A phenylalanine sits one place from the end of the target, a bacterial DUF2267 domain-containing protein, and side chains from two helices of an 84-residue minibinder gather around it. All structures and binding effects described here are computed, not measured, and may be mistaken.

Target sequence: MHELVRRVSENIGISTDTADTALRIVLNFLDRDGPSDKVHELAEKLGLTDFLSAAPSGGGGLFAGLGGLVGGGAMAAFTQLSSAGLDMGEIQGLTREFVDYAREHAGSDLVDDIVGAIPGLEQFV

Starting binder: SKEREERLYKMFNLMKQFHKEAEKELEKANSEEEQKKVIEKNIKKTIKRARKQGLTKEQIRGMLKFLLGKAADIFIDFIDEALN

A model of the two together, with the target as the first chain:
Amino acid sequence: MHELVRRVSENIGISTDTADTALRIVLNFLDRDGPSDKVHELAEKLGLTDFLSAAPSGGGGLFAGLGGLVGGGAMAAFTQLSSAGLDMGEIQGLTREFVDYAREHAGSDLVDDIVGAIPGLEQFV
Amino acid sequence: SKEREERLYKMFNLMKQFHKEAEKELEKANSEEEQKKVIEKNIKKTIKRARKQGLTKEQIRGMLKFLLGKAADIFIDFIDEALN
């Protein structure tokens, strides 16, 4: 069990299975919506490269237009976290624990680069 | 801080409501033009709700950019105009 999974489980008060699932959702959101090369570097430094699975892209054909874009990204991640059983307080705590751990183990510069590359994310970290 | 936590809670609720309402309407949209109008309508509704909850212009702008993700560039001029 990865140290971050245990830390999230303990500090938020969710099961280790839920924490594992939630961290996979967060990391794949960053990979999909953010700078994938930097997110892979972060995952390597944290020892979480196996959490970056082939997450399905937001669905949409040629004429899905804006719906596929809005249905992906932050809203998809939020929906997945809620479906995994996290309430809003737990999602906020998860975000804090992830960012704190990432800064501690991969450095603030890399985290800031990733956060700065995703429009609006800085308000939530 | 309690103020930051309360603000983030408000933002998550506003984004969740936007997603729920917009998703339902987008399922019925048959063209890119209709989809754009649905998004614009829901941007305006969300701005109105956010102002009632005491969020600043900058907070609302950032929240909408985060919510829209890659689509934010399409709507940023509309968002800025609606925030005036």

That phenylalanine is the target's F124, and the binder approaches it with helices 1 and 3. Each trial changes the current lead, meaning the best binder so far, and is judged against it.

What happens with F12→Y in helix 1, where the binder's phenylalanine rests against the target's F78, M88 and I91?

Result: The variant is predicted to bind more tightly and becomes the current lead. Tyrosine keeps target F78 and M88 but leaves I91, while binder I39 meets target L66. The ring probably preserves the fit to this nonpolar patch, though no contact shows what the hydroxyl adds.

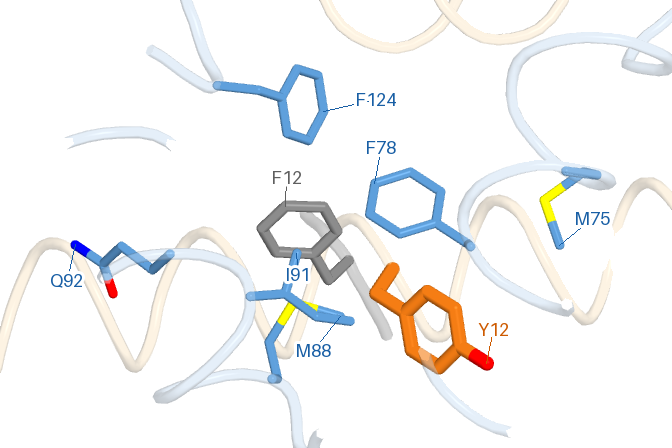
F12→Y near target F78, M88 and I91, with the old side chain gray, the new one orange and target residues blue. In every panel, a dashed line is a polar contact in that particular model; a bond that most other predictions lack is treated as absent in the text.

Binder M11 in helix 1 touches target F124, and binder L68 in helix 3 touches target V70. How do M11→Q and L68→Y fare together?

Result: A predicted loss, so neither is kept. Both contacts persist, Q11 hydrogen-bonds to target Q123, and binder H19 bonds to target T79. An amide may be a poorer neighbor for F124 than methionine, but the bulkier tyrosine could also be responsible.

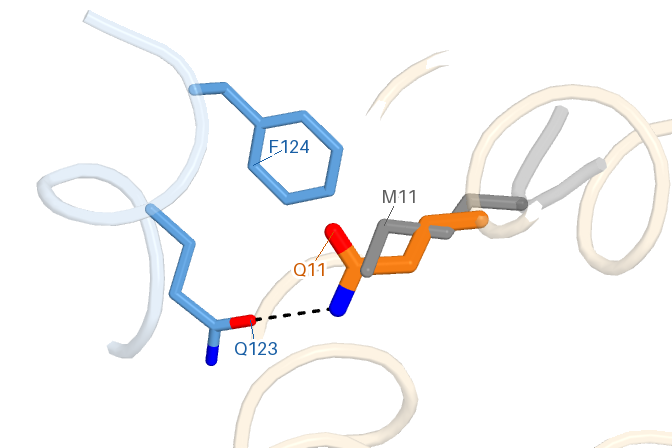
M11→Q beside target Q123 and F124.

In helix 3, binder F66 lies among target F29, A74, F78, I118, G120, L121 and F124, its backbone hydrogen-bonded to that of P119. What does F66→L do?

Result: Predicted binding is about the same, and F66 stays. Leucine gives up target F29, F78 and I118 but retains the rest, including the backbone bond. A smaller hydrophobic side chain apparently fills enough of this pocket.

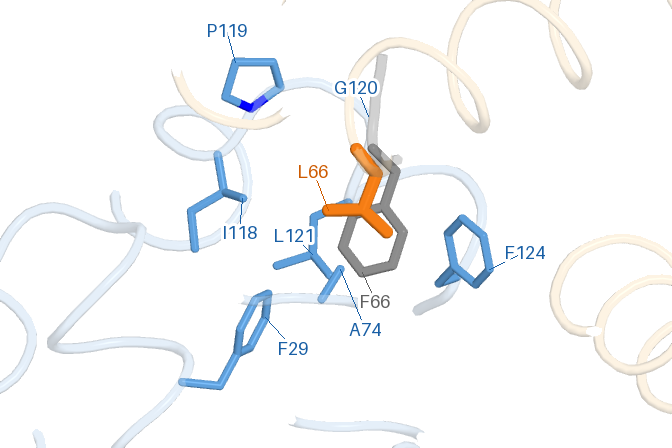
F66→L among target F29, A74, I118, L121 and F124.

What follows from H19→N, at a helix 1 histidine that leans on the target's M75?

Result: The change is predicted to be harmless, with no advantage, and is not carried forward. Asparagine stays against M75 and hydrogen-bonds to its backbone and to target T79. The binder also shifts and loses contacts elsewhere, which may offset the new bonds.

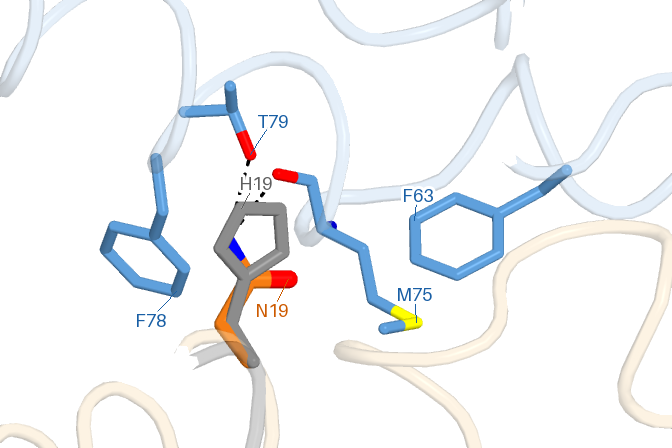
H19→N near target M75, F78 and T79, with the old binder laid onto the new pose.

Return to binder F66, with its ring in the target's pocket and its backbone bonded to target P119. What about F66→P?

Result: The variant is far less likely to bind, by the model, and is dropped. It cannot be placed reliably on the target. Proline lacks a backbone NH, tends to disrupt helices and has less reach than phenylalanine or leucine, any of which could explain the loss.

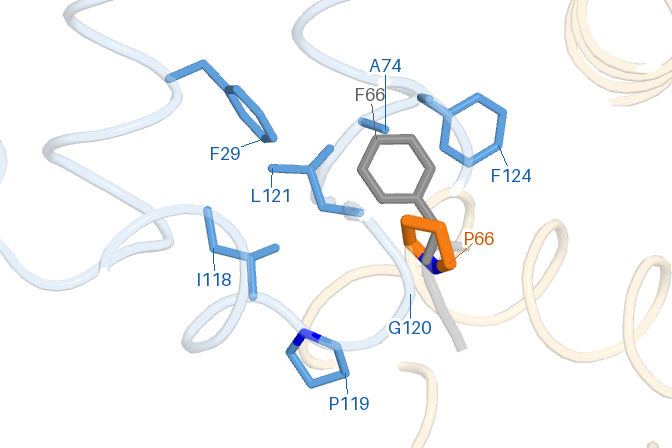
F66→P with target F29, I118, P119, L121 and F124.

Binder L8 in helix 1 contacts target Q92 and F124, while binder A71 in helix 4 only grazes target L69 and V70. What comes of L8→Q with A71→L?

Result: The pair is predicted to boost binding, and both join the current lead. Q8 keeps F124 and hydrogen-bonds to target Q92 and the backbone of Q123, while L71 lies against target L66 and L69. Binder R4 also gains a bond to the backbone of target E122. Each new side chain seems matched to its surroundings, so neither can take the credit alone.

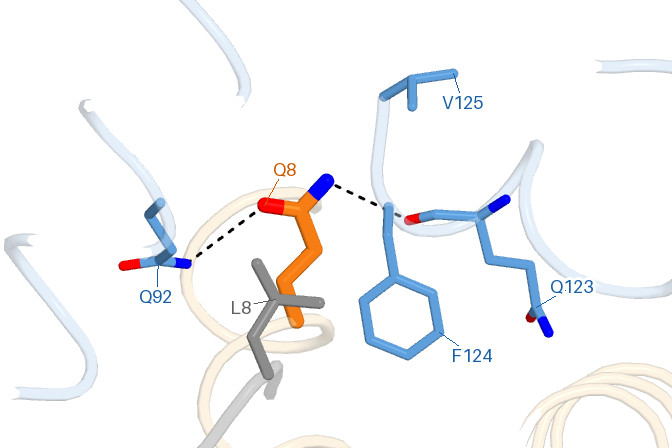
L8→Q among target Q92, Q123, F124 and V125.

In helix 3, binder L67 meets target M75, and its neighbor L68 now has no consistent partner. How does the design respond to L67→R and L68→K?

Result: A large predicted loss, and the leucines stay. No dependable arrangement of the complex emerges. Positive charges probably suit the nonpolar surface around M75 poorly, or they may unsettle the binder's own fold; the two changes cannot be separated.

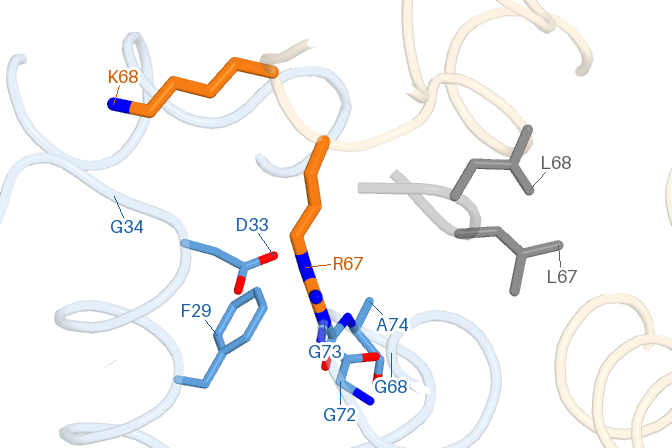
L67→R and L68→K laid onto the earlier design's pose, near target F29, D33, G72 and A74.

And K65→L, where a lysine in the binder's helix 3 lies against the target's P119?

Result: This is predicted to be helpful, and it is kept. Leucine touches the same proline, whose nonpolar ring plausibly prefers an uncharged partner. Elsewhere, the backbone of binder Q59 bonds to target Q123, while binder Y12 loses touch with target Q92 and F124.

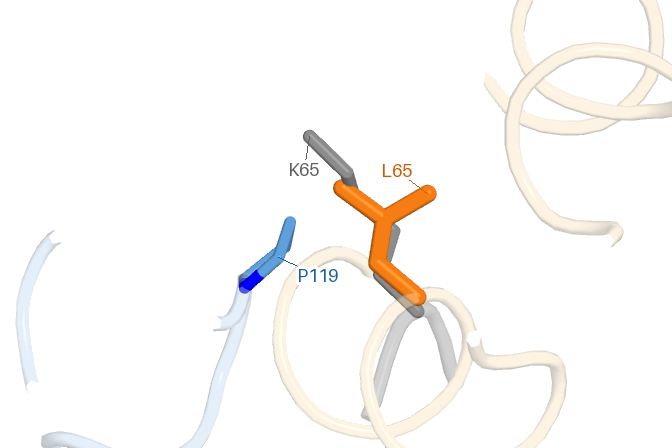
K65→L next to target P119.

Binder M15, in helix 1, sits against target F78 and F124. What is the effect of M15→R?

Result: By the model, binding becomes far less likely, so methionine remains. With no trustworthy placement there are no new contacts to inspect. The likely cost is burying a charge beside aromatic rings that a flexible, nonpolar side chain had covered.

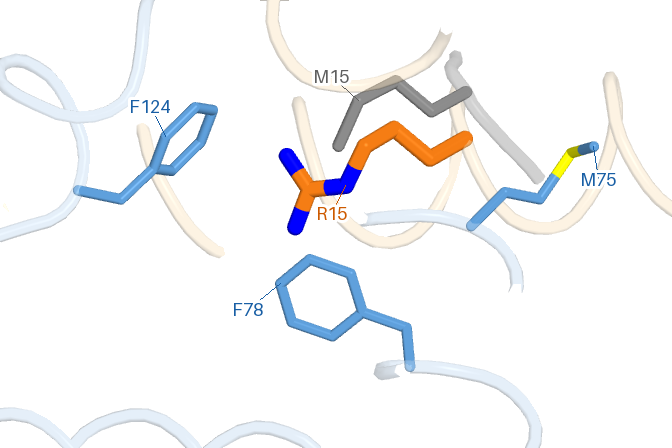
M15→R with target M75, F78 and F124.

Binder G62 in helix 3 just brushes target P119, G120 and Q123. Which way does G62→V move things?

Result: The variant is predicted to bind more weakly and is set aside. Valine reaches Q123, but binder Q59 loses its backbone bond to that residue, and binder H19 and L26 part from target V70. The branched side chain may hold the surfaces apart where glycine lets them approach.

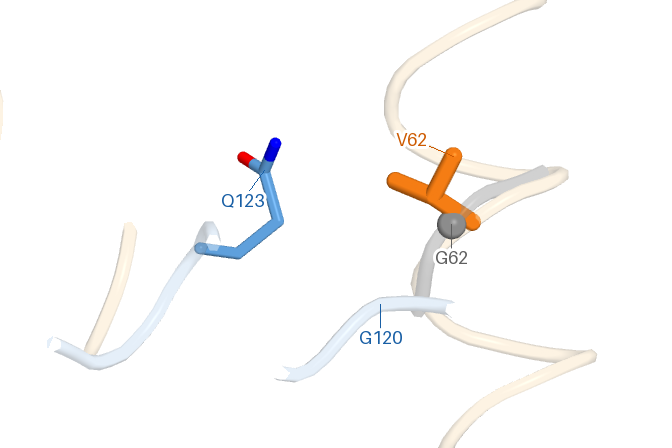
G62→V beside target G120 and Q123.

Binder L26 in helix 1 touches target G67 and V70, and binder L67 still meets target M75. What if L26→A and L67→V are made together?

Result: A predicted gain, and both enter the current lead. A26 contacts target F63, while V67 keeps M75 and forms a backbone hydrogen bond with target G72. Binder K16 also reaches M75. Smaller nonpolar side chains may let the target's glycine-rich loop settle differently, though their separate contributions are unknown.

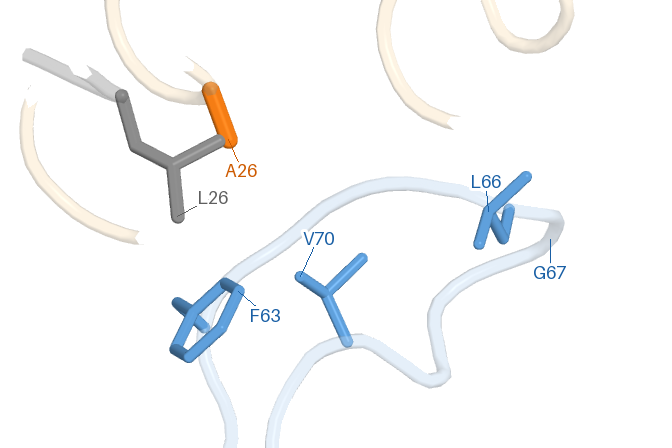
L26→A near target F63, L66, G67 and V70.

Binder Y12 continues to rest on target F78 and M88. How does Y12→R compare?

Result: It is predicted to diminish binding greatly, and tyrosine stays. Arginine loses F78 and hardly reaches M88. Since phenylalanine and tyrosine both cover these residues, the patch seems to favor an aromatic ring over a flexible, charged chain.

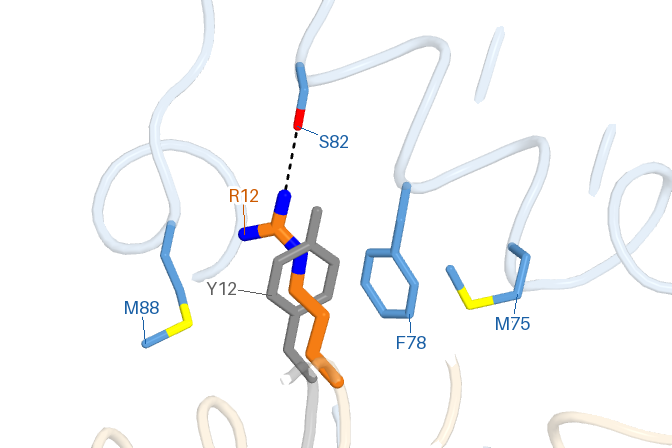
Y12→R among target M75, F78, S82 and M88.

Binder H19 touches target M75, and binder L71 touches target L66, L69 and G71. Where do H19→Q and the reversal L71→A leave the design?

Result: Predicted binding hardly moves, and the current lead stands. Q19 contacts target L62 and M75 and bonds to the backbone of G71. A71 touches target L69 and V70, with a backbone bond to L69. Both changes may be neutral, or one may cancel the other.

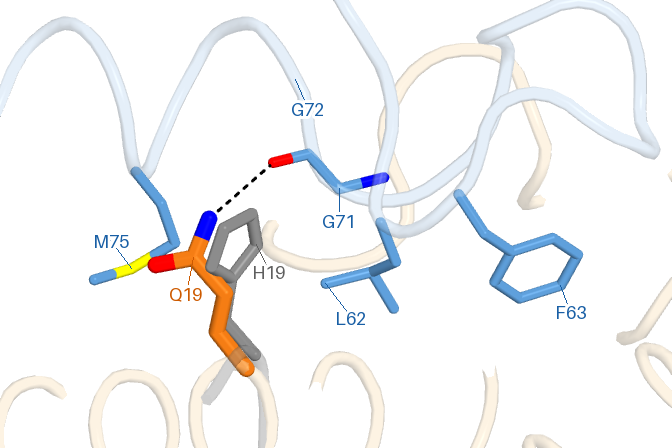
H19→Q near target L62, G71 and M75.

What does Q59→N bring, shortening a helix 3 glutamine that now makes only glancing contact with target Q123?

Result: There is no clear predicted gain or loss, so Q59 is retained. Asparagine hydrogen-bonds to Q123, and binder M15 picks up target M75. The new bond may do little more than replace one with water.

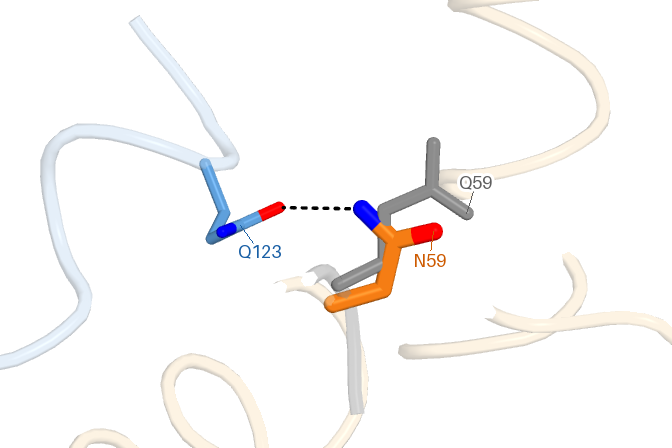
Q59→N beside target Q123.

Binder M11 now lies against target Q123 and F124. What happens with M11→N alone?

Result: The variant is predicted to bind much more weakly and is discarded. Asparagine still touches F124 and adds a hydrogen bond to Q123, so the contacts alone do not explain the drop. As may be true of glutamine earlier, a polar amide probably replaces methionine's hydrophobic surface poorly.

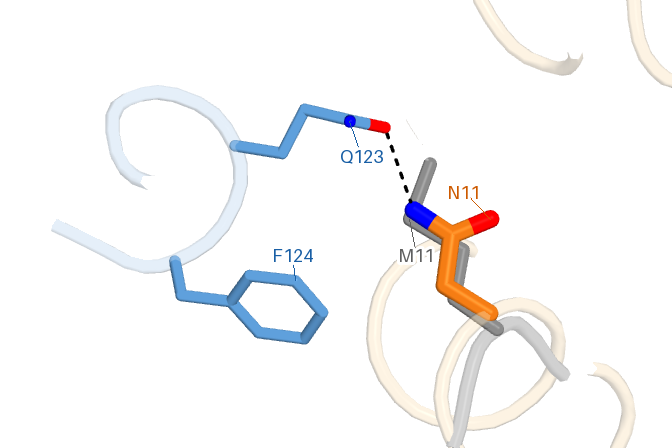
M11→N with target Q123 and F124.

In helix 1, binder Y9 leans on target M88. How does Y9→K turn out?

Result: The change is predicted to boost binding and is adopted. Lysine keeps the M88 contact, presumably through its hydrocarbon stem, and binder Q35 meets target L66. The lysine forms no salt bridge, and the reason for the gain is unclear.

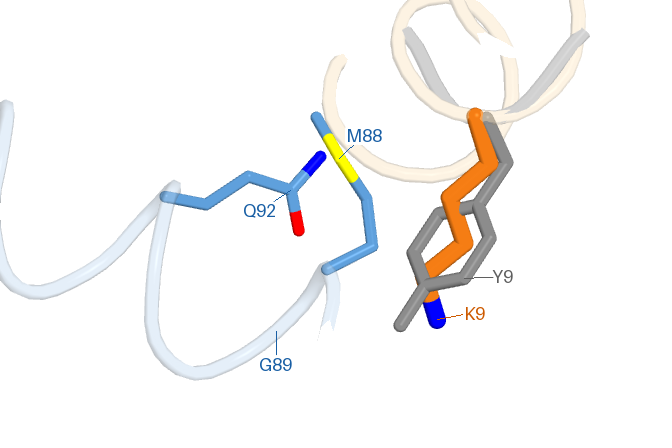
Y9→K near target M88, G89 and Q92.

That design is the best overall. It carries L8→Q, Y9→K, F12→Y, L26→A, K65→L, L67→V and A71→L, and is predicted to bind far more tightly than the starting binder.

Final binder: SKEREERQKKMYNLMKQFHKEAEKEAEKANSEEEQKKVIEKNIKKTIKRARKQGLTKEQIRGMLLFVLGKLADIFIDFIDEALN

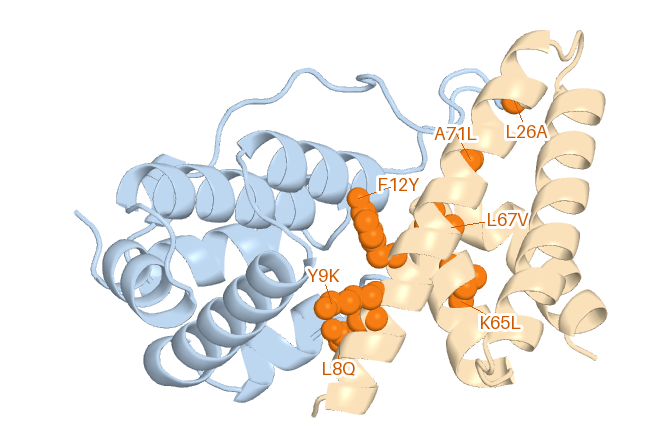
The final complex, with the target pale blue, the binder pale orange and side chains that differ from the start as orange spheres.

So what does this target want from a binder? The predictions favor a hydrophobic center built from helices 1 and 3. Methionines at binder positions 11 and 15 cover target F124, and an aromatic ring at 12, preferably tyrosine, covers target F78 and M88. Phenylalanine or leucine at binder position 66 occupies the pocket by target A74 and L121, with leucine at 65 against target P119 and glycine leaving room at 62.

Around that center, the predictions favor lysine over tyrosine at binder position 9. They also favor a hydrogen-bonding glutamine at 8 together with leucine at 71, and small nonpolar residues at 26 and 67, although those gains appear only in pairs. Binder positions 19 and 59 tolerate the amides tried there without clear benefit.

The predictions argue against arginine at binder position 12 or 15, proline at 66, valine at 62, paired positive charges at 67 and 68, and a short polar residue at 11. An added hydrogen bond is no assurance of tighter predicted binding, least of all when it costs nonpolar cover on the target's F124.